The starting design is a 124-residue nanobody modelled against a DUF3783 domain-containing protein from Eubacteriales.

Target sequence: MANNAHILLFHVESLKAAHIESLCKNLSIRTSRIKLADYSQKLAYLAGIPGFLREDTDYTGPEFPSEMMVFANMADMLDQFLSEYKKSGIPPIGLKAVITPHNIFWSAADLYEELFKEHQAFQKK

Starting nanobody: QVQLQESGGGLVQAGGSLRLSCTTSGRTSSIVVISWFRQAPGEEREFVGAIILGNGRTYYADSVKGRFTISRDNAKNTFYLQMNSLKTEDTAVYYCAAFVAVSPLNPEDMELYWGQGTQVTVSS

Structure prediction before any mutation:
Amino acid sequence: MANNAHILLFHVESLKAAHIESLCKNLSIRTSRIKLADYSQKLAYLAGIPGFLREDTDYTGPEFPSEMMVFANMADMLDQFLSEYKKSGIPPIGLKAVITPHNIFWSAADLYEELFKEHQAFQKK
Amino acid sequence: QVQLQESGGGLVQAGGSLRLSCTTSGRTSSIVVISWFRQAPGEEREFVGAIILGNGRTYYADSVKGRFTISRDNAKNTFYLQMNSLKTEDTAVYYCAAFVAVSPLNPEDMELYWGQGTQVTVSS
């Protein structure tokens, strides 16, 4: 059930994003390049879930220090996508998350902060 | 299956208050989120607010933040939307919705169940 699969890209350089978009097109996965001003918006809105409208508040913080890739409604496609991504030779993106009922109302900025904290904790060994 | 029934809609003057209720039944233990949406004539259905059942945290659309409050009764089967400082643009059919986990092992998979809706009309 990959009909509504959607990948959101944050702070991904334009040529790299184009390669990711091409890969996703071959897999029938939608892609969105999220603009800086929209980093304060709820993940539900960014993923295009019906009923979530863009709110008036623009993000005014700094660009994310690193890339982030967010997966919505991937169902069984996530493992296939990750396998094809690795085979593609596109450089990896370290911060990745799946949208769930628990985080769907978070802003992208809040999600980034949480992933970054988790990534730092994992690297402290 | 999950069933949802809204009540408490009606006609109210701008600046007034109204409390909507949503009563849940069926397989309610599978509900992860209770939310409210609204739909004005000729508009798409829009998110109003939500409560996460596991931790009680609430989230609101910016358009209603500070005016609307979601709460849960002691019996835990009824959820309320308290609407204060109502404006004419709040006029809509209000729907209660449940986000239900499809599998406890895969929390990213969810279904959305809807109530029948209750009309709120705010007159100037």

Every structure and binding outcome here comes from computational prediction, not measurement. Numbering is sequential along each chain and follows no antibody scheme.

The nanobody sits on a surface made mostly of loops. Its Val33, Phe47, Ala50, Ile52, Tyr59 and Phe99 gather around the target's Phe105, while its Val32, Val33 and Met110 meet the target's Pro101. The framework also takes part: Phe37 and Phe47 lie against the target's Phe52, and Phe47 forms a backbone hydrogen bond with the target's Gly51.

## Ala50→Thr

Under Ala50→Thr, predicted affinity for the target goes down. This CDR2 alanine rests against the target's Phe105. The mutant cannot be placed on the target with confidence, so we can only infer that the branched threonine needs more room than is available. The starting design remains the running best.

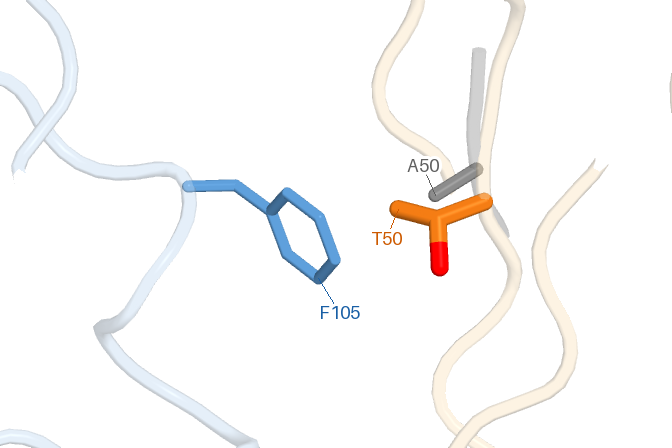
Ala50→Thr near the target's Phe105, with the old side chain gray, the new one orange and the target residue blue. The close-ups each come from a single predicted structure, whose polar contacts are dashed; a bond that most other predictions lack is treated as absent in the text.

## Phe99→Ser

If Phe99→Ser is made, the binder is expected to bind worse. Phe99, in CDR3, also touches the target's Phe105. There is no reliable model of the mutant complex, but a small polar serine probably cannot replace the contact between two aromatic rings. Phe99 stays.

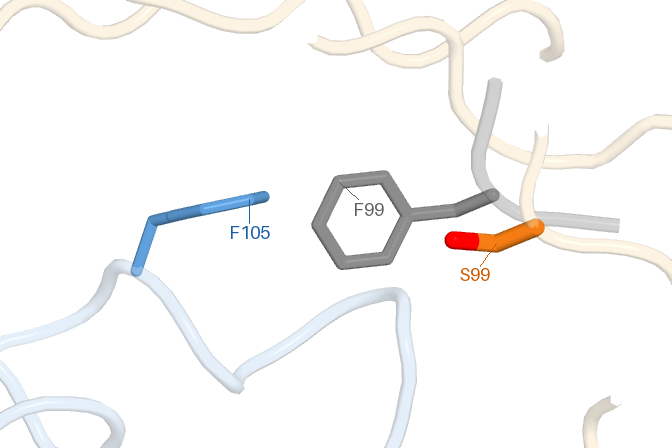
Phe99→Ser beside the target's Phe105.

## Tyr59→Ile

The Tyr59→Ile mutant loses predicted affinity. The CDR2 tyrosine lies against both Phe105 and Trp106 of the target, a span that isoleucine may be too short to cover. The mutant's position on the target is too uncertain to confirm this, and tyrosine is retained.

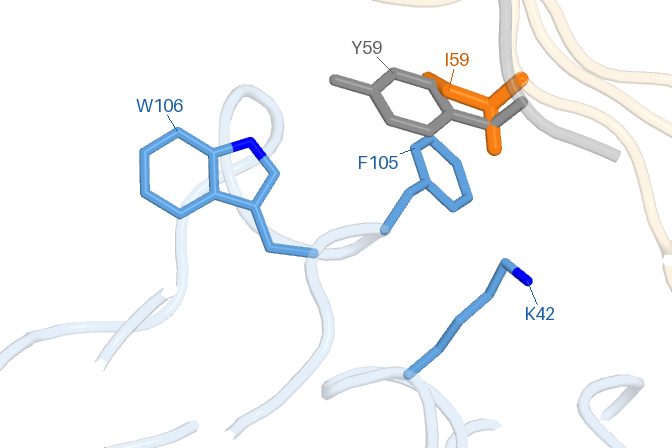
Tyr59→Ile with the target's Lys42, Phe105 and Trp106.

## Gly54→Asp

Carrying Gly54→Asp, the binder is predicted to attach far more firmly. The CDR2 glycine makes no lasting contact, whereas aspartate hydrogen-bonds to the target's His102 and packs against it. A carboxylate is a good acceptor for a histidine ring NH, so this new pairing plausibly explains the gain. The mutant becomes the running best.

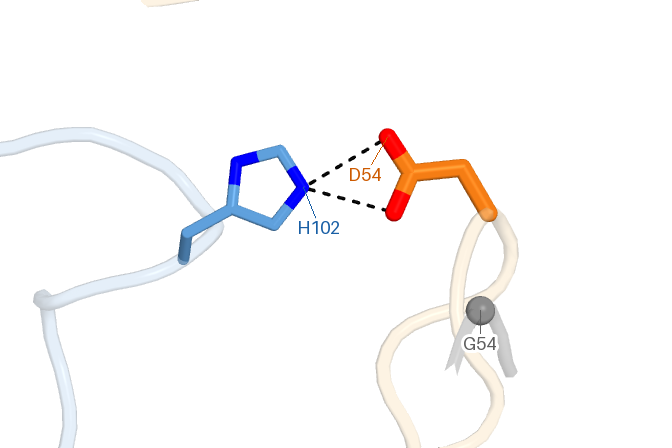
Gly54→Asp beside the target's His102.

## Asn55→Asp

Under Asn55→Asp, computed affinity holds steady. Both side chains only graze the target's His102, so a second carboxylate in this part of CDR2 seems poorly placed to add anything. Asn55 stays.

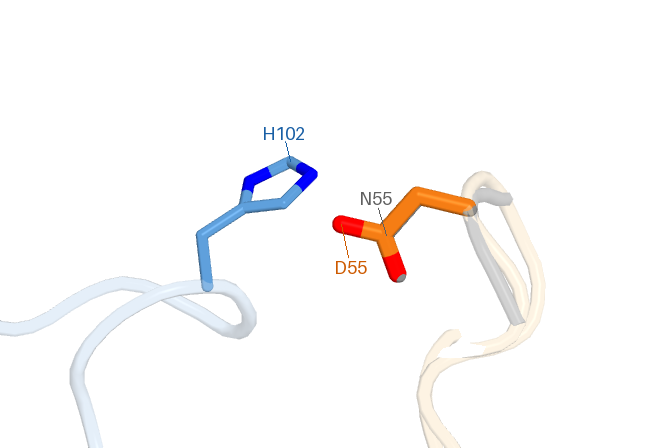
Asn55→Asp with the target's His102.

## Glu108→Arg

With Glu108→Arg, the binder is expected to bind about equally well. Either long side chain at this CDR3 position leans on the target's Val98 and Thr100. Since reversing the charge changes so little, its sign probably matters little here. The running best is unchanged.

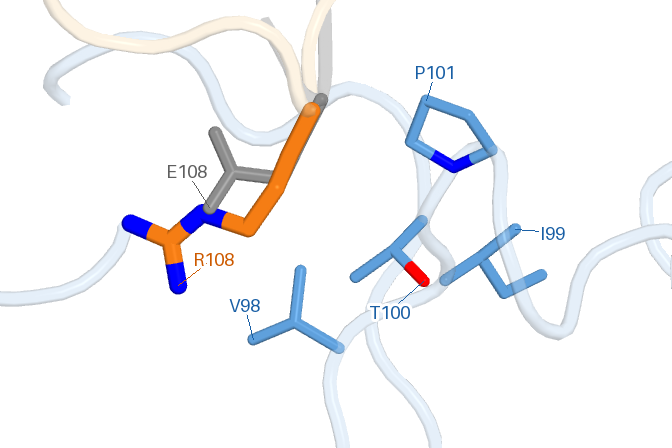
Glu108→Arg alongside the target's Val98, Ile99, Thr100 and Pro101.

## Val32→Leu

The Val32→Leu mutant keeps about the same predicted affinity. Leucine meets the target's Pro101 as the CDR1 valine does, and its extra carbon finds no new partner. The mutation is not carried forward.

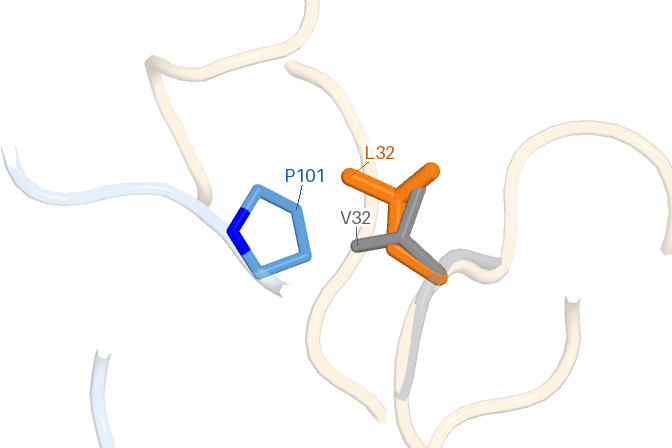
Val32→Leu next to the target's Pro101.

## Glu108→Asn

Carrying Glu108→Asn, the binder is predicted to attach more firmly. Asparagine touches the same target residues as glutamate, Val98 and Thr100, so the contacts alone do not explain the gain. A shorter side chain may settle there more easily than glutamate or arginine. Asn108 joins Asp54 in the running best.

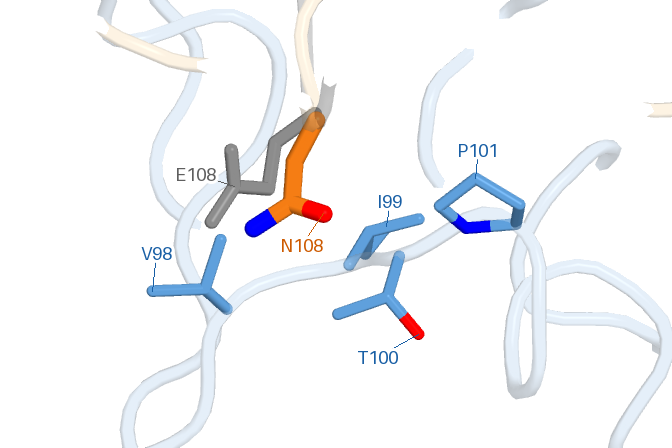
Glu108→Asn with the target's Val98 through Pro101.

## Glu111→Asp

Under Glu111→Asp, modelled affinity stays about level. The CDR3 glutamate has no consistent partner, while aspartate touches the target's Met1. Chain ends are often mobile, which may be why that contact brings no clear benefit. Glu111 is retained.

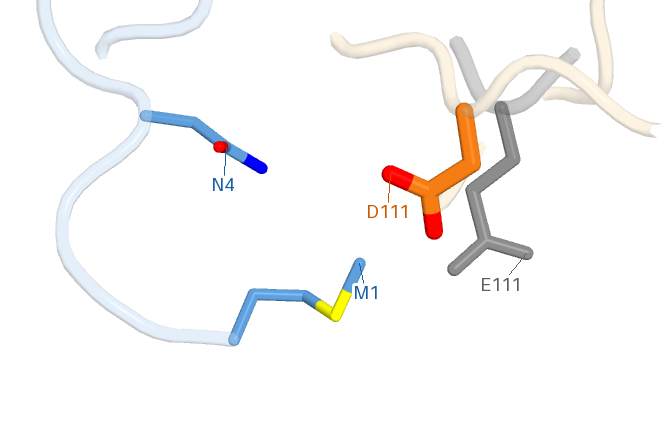
Glu111→Asp near the target's Met1 and Asn4.

## Asn108→Asp

If Asn108→Asp is made, the binder is expected to bind about as well. Aspartate keeps the contact with the target's Thr100 but loses the one with Val98. The two short residues thus perform alike, as do the two long ones, suggesting that length counts for more than charge. The running best keeps Asn108.

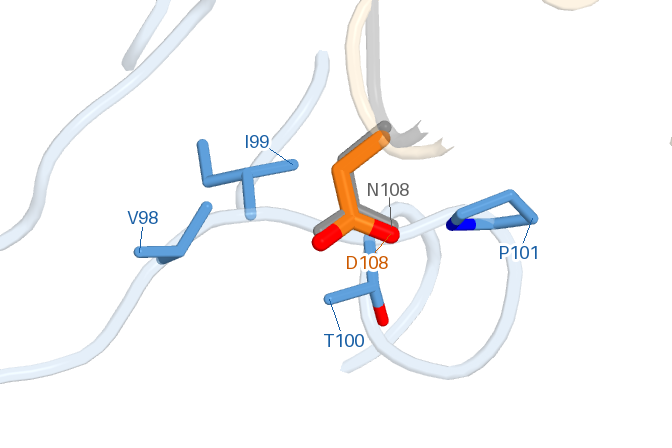
Asn108→Asp alongside the target's Val98 through Pro101.

## Tyr59→Leu

The Tyr59→Leu mutant is predicted to lose affinity. In the running best, tyrosine contacts the target's Phe105 and Trp106 and also hydrogen-bonds to Trp106. Leucine reaches only Phe105.

Elsewhere, the binder's Asp54 stops packing against the target's His102, and its Asn106 leaves the target's Ala75. In exchange, its Asn55 hydrogen-bonds to His102, its Phe99 meets the target's Ile49, and its Asp62 is no longer close to the like charge of the target's Glu55. These shifts apparently fail to make up for the losses, and Tyr59 stays.

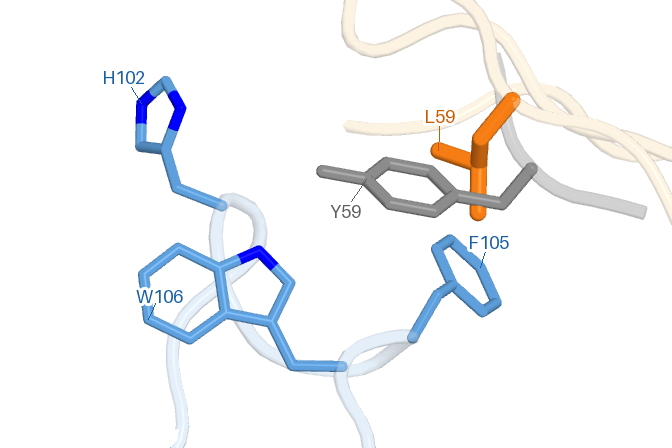
Tyr59→Leu with the target's His102, Phe105 and Trp106.

## Asp54→Asn

Carrying Asp54→Asn, the binder is expected to attach less firmly. Asparagine preserves the hydrogen bond to the target's His102 but no longer packs against it. The two side chains are nearly the same size, so the negative charge, or the snugger fit that accompanies it, probably contributes. Asp54 is kept.

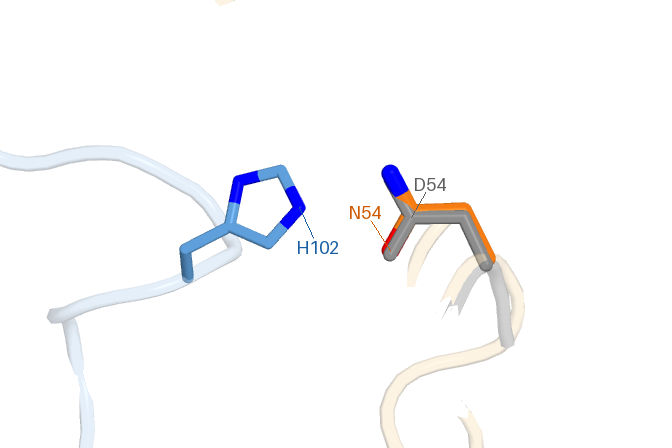
Asp54→Asn beside the target's His102.

## Ala50→Phe

Under Ala50→Phe, predicted affinity falls sharply. A whole ring is added where alanine's methyl already meets the target's Phe105, and no dependable binding arrangement emerges. Crowding is the likely cause, consistent with the milder loss for the smaller threonine. Ala50 stays.

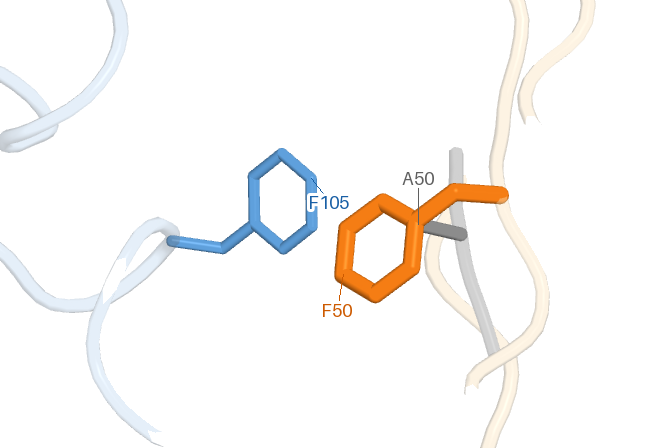
Ala50→Phe near the target's Phe105.

## Val33→Ile

If Val33→Ile is made, the binder is predicted to bind better. Both residues contact the target's Pro101 and Phe105 from CDR1. No new partner appears, but the extra carbon may fill the nonpolar space by those rings more completely. Although the binder's Phe47 loses touch with the target's Lys42, this mutant becomes the running best.

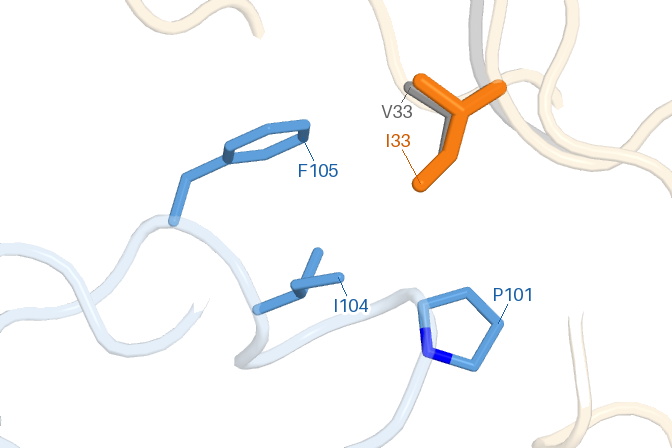
Val33→Ile with the target's Pro101, Ile104 and Phe105.

## Tyr59→Leu alongside Ile33

With Ile33 in place, the Tyr59→Leu mutant again loses predicted affinity. Leucine holds on to the target's Phe105 but gives up both the packing and the hydrogen bond with Trp106, and the binder's Asp54 again stops packing against the target's His102.

The binder's Phe99 picks up the target's Ile49, its Met110 gains a backbone hydrogen bond to the target's Asn73, and the close approach of like charges between its Asp62 and the target's Glu55 disappears. Losing Trp106 seems to outweigh such gains in both backgrounds, and tyrosine remains.

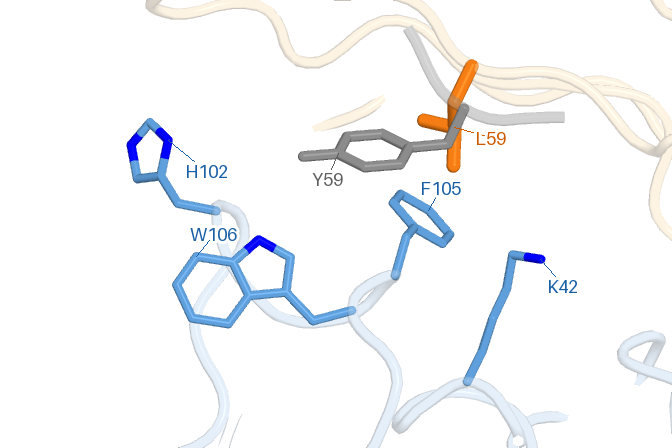
Tyr59→Leu with the target's Lys42, His102, Phe105 and Trp106.

## Leu105→Asn

Carrying Leu105→Asn in CDR3, the binder is expected to attach about as firmly. Neither side chain has a persistent contact with the target. The binder's Met110 gains a backbone hydrogen bond to the target's Asn73 without evident benefit, and the mutation is not kept.

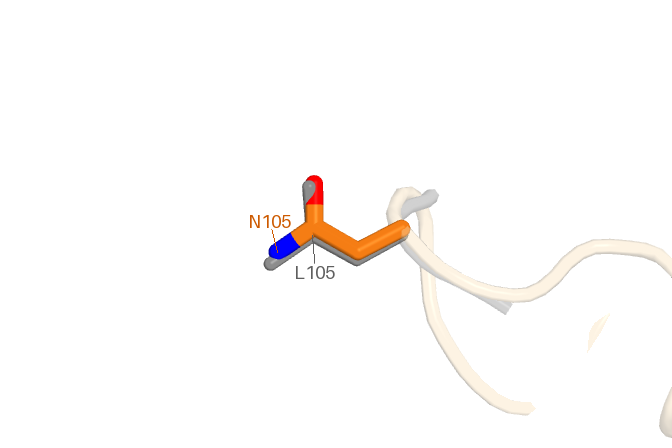
Leu105→Asn in the binder, with no target residue near enough to be drawn.

## The final design and what the target wants

The best design overall carries Val33→Ile, Gly54→Asp and Glu108→Asn. It is predicted to bind far better than the start, and its interface is modelled with confidence.

Final nanobody: QVQLQESGGGLVQAGGSLRLSCTTSGRTSSIVIISWFRQAPGEEREFVGAIILDNGRTYYADSVKGRFTISRDNAKNTFYLQMNSLKTEDTAVYYCAAFVAVSPLNPNDMELYWGQGTQVTVSS

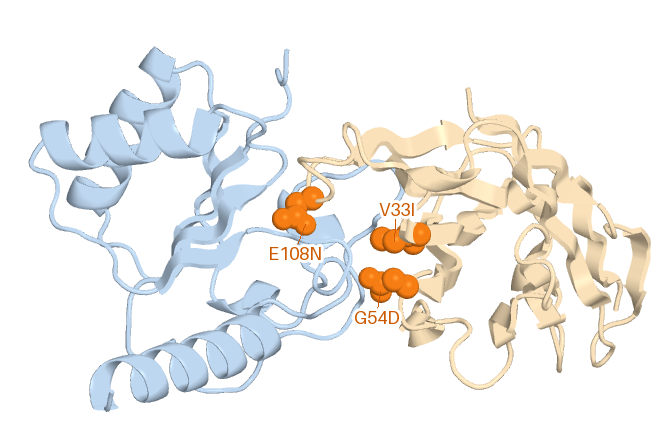
The whole final complex, with the target pale blue, the binder pale orange and side chains that differ from the start as orange spheres.

The predictions favor a close nonpolar fit around the target's Pro101 and Phe105. On the binder, that means isoleucine over valine at 33, a small alanine at 50, phenylalanine at 99, and a tyrosine at 59 that also reaches the target's Trp106. They favor aspartate at 54 to pair with the target's His102, and a short polar residue, asparagine or aspartate, at 108 beside the target's Thr100. The framework's Phe37 and Phe47 cover the target's Gly51 and Phe52, though no mutant tests their contribution.

The predictions argue against added bulk at binder position 50, serine at 99, leucine or isoleucine at 59, and glycine or asparagine at 54. The mutations tried at binder positions 32, 55, 105 and 111 make little computed difference.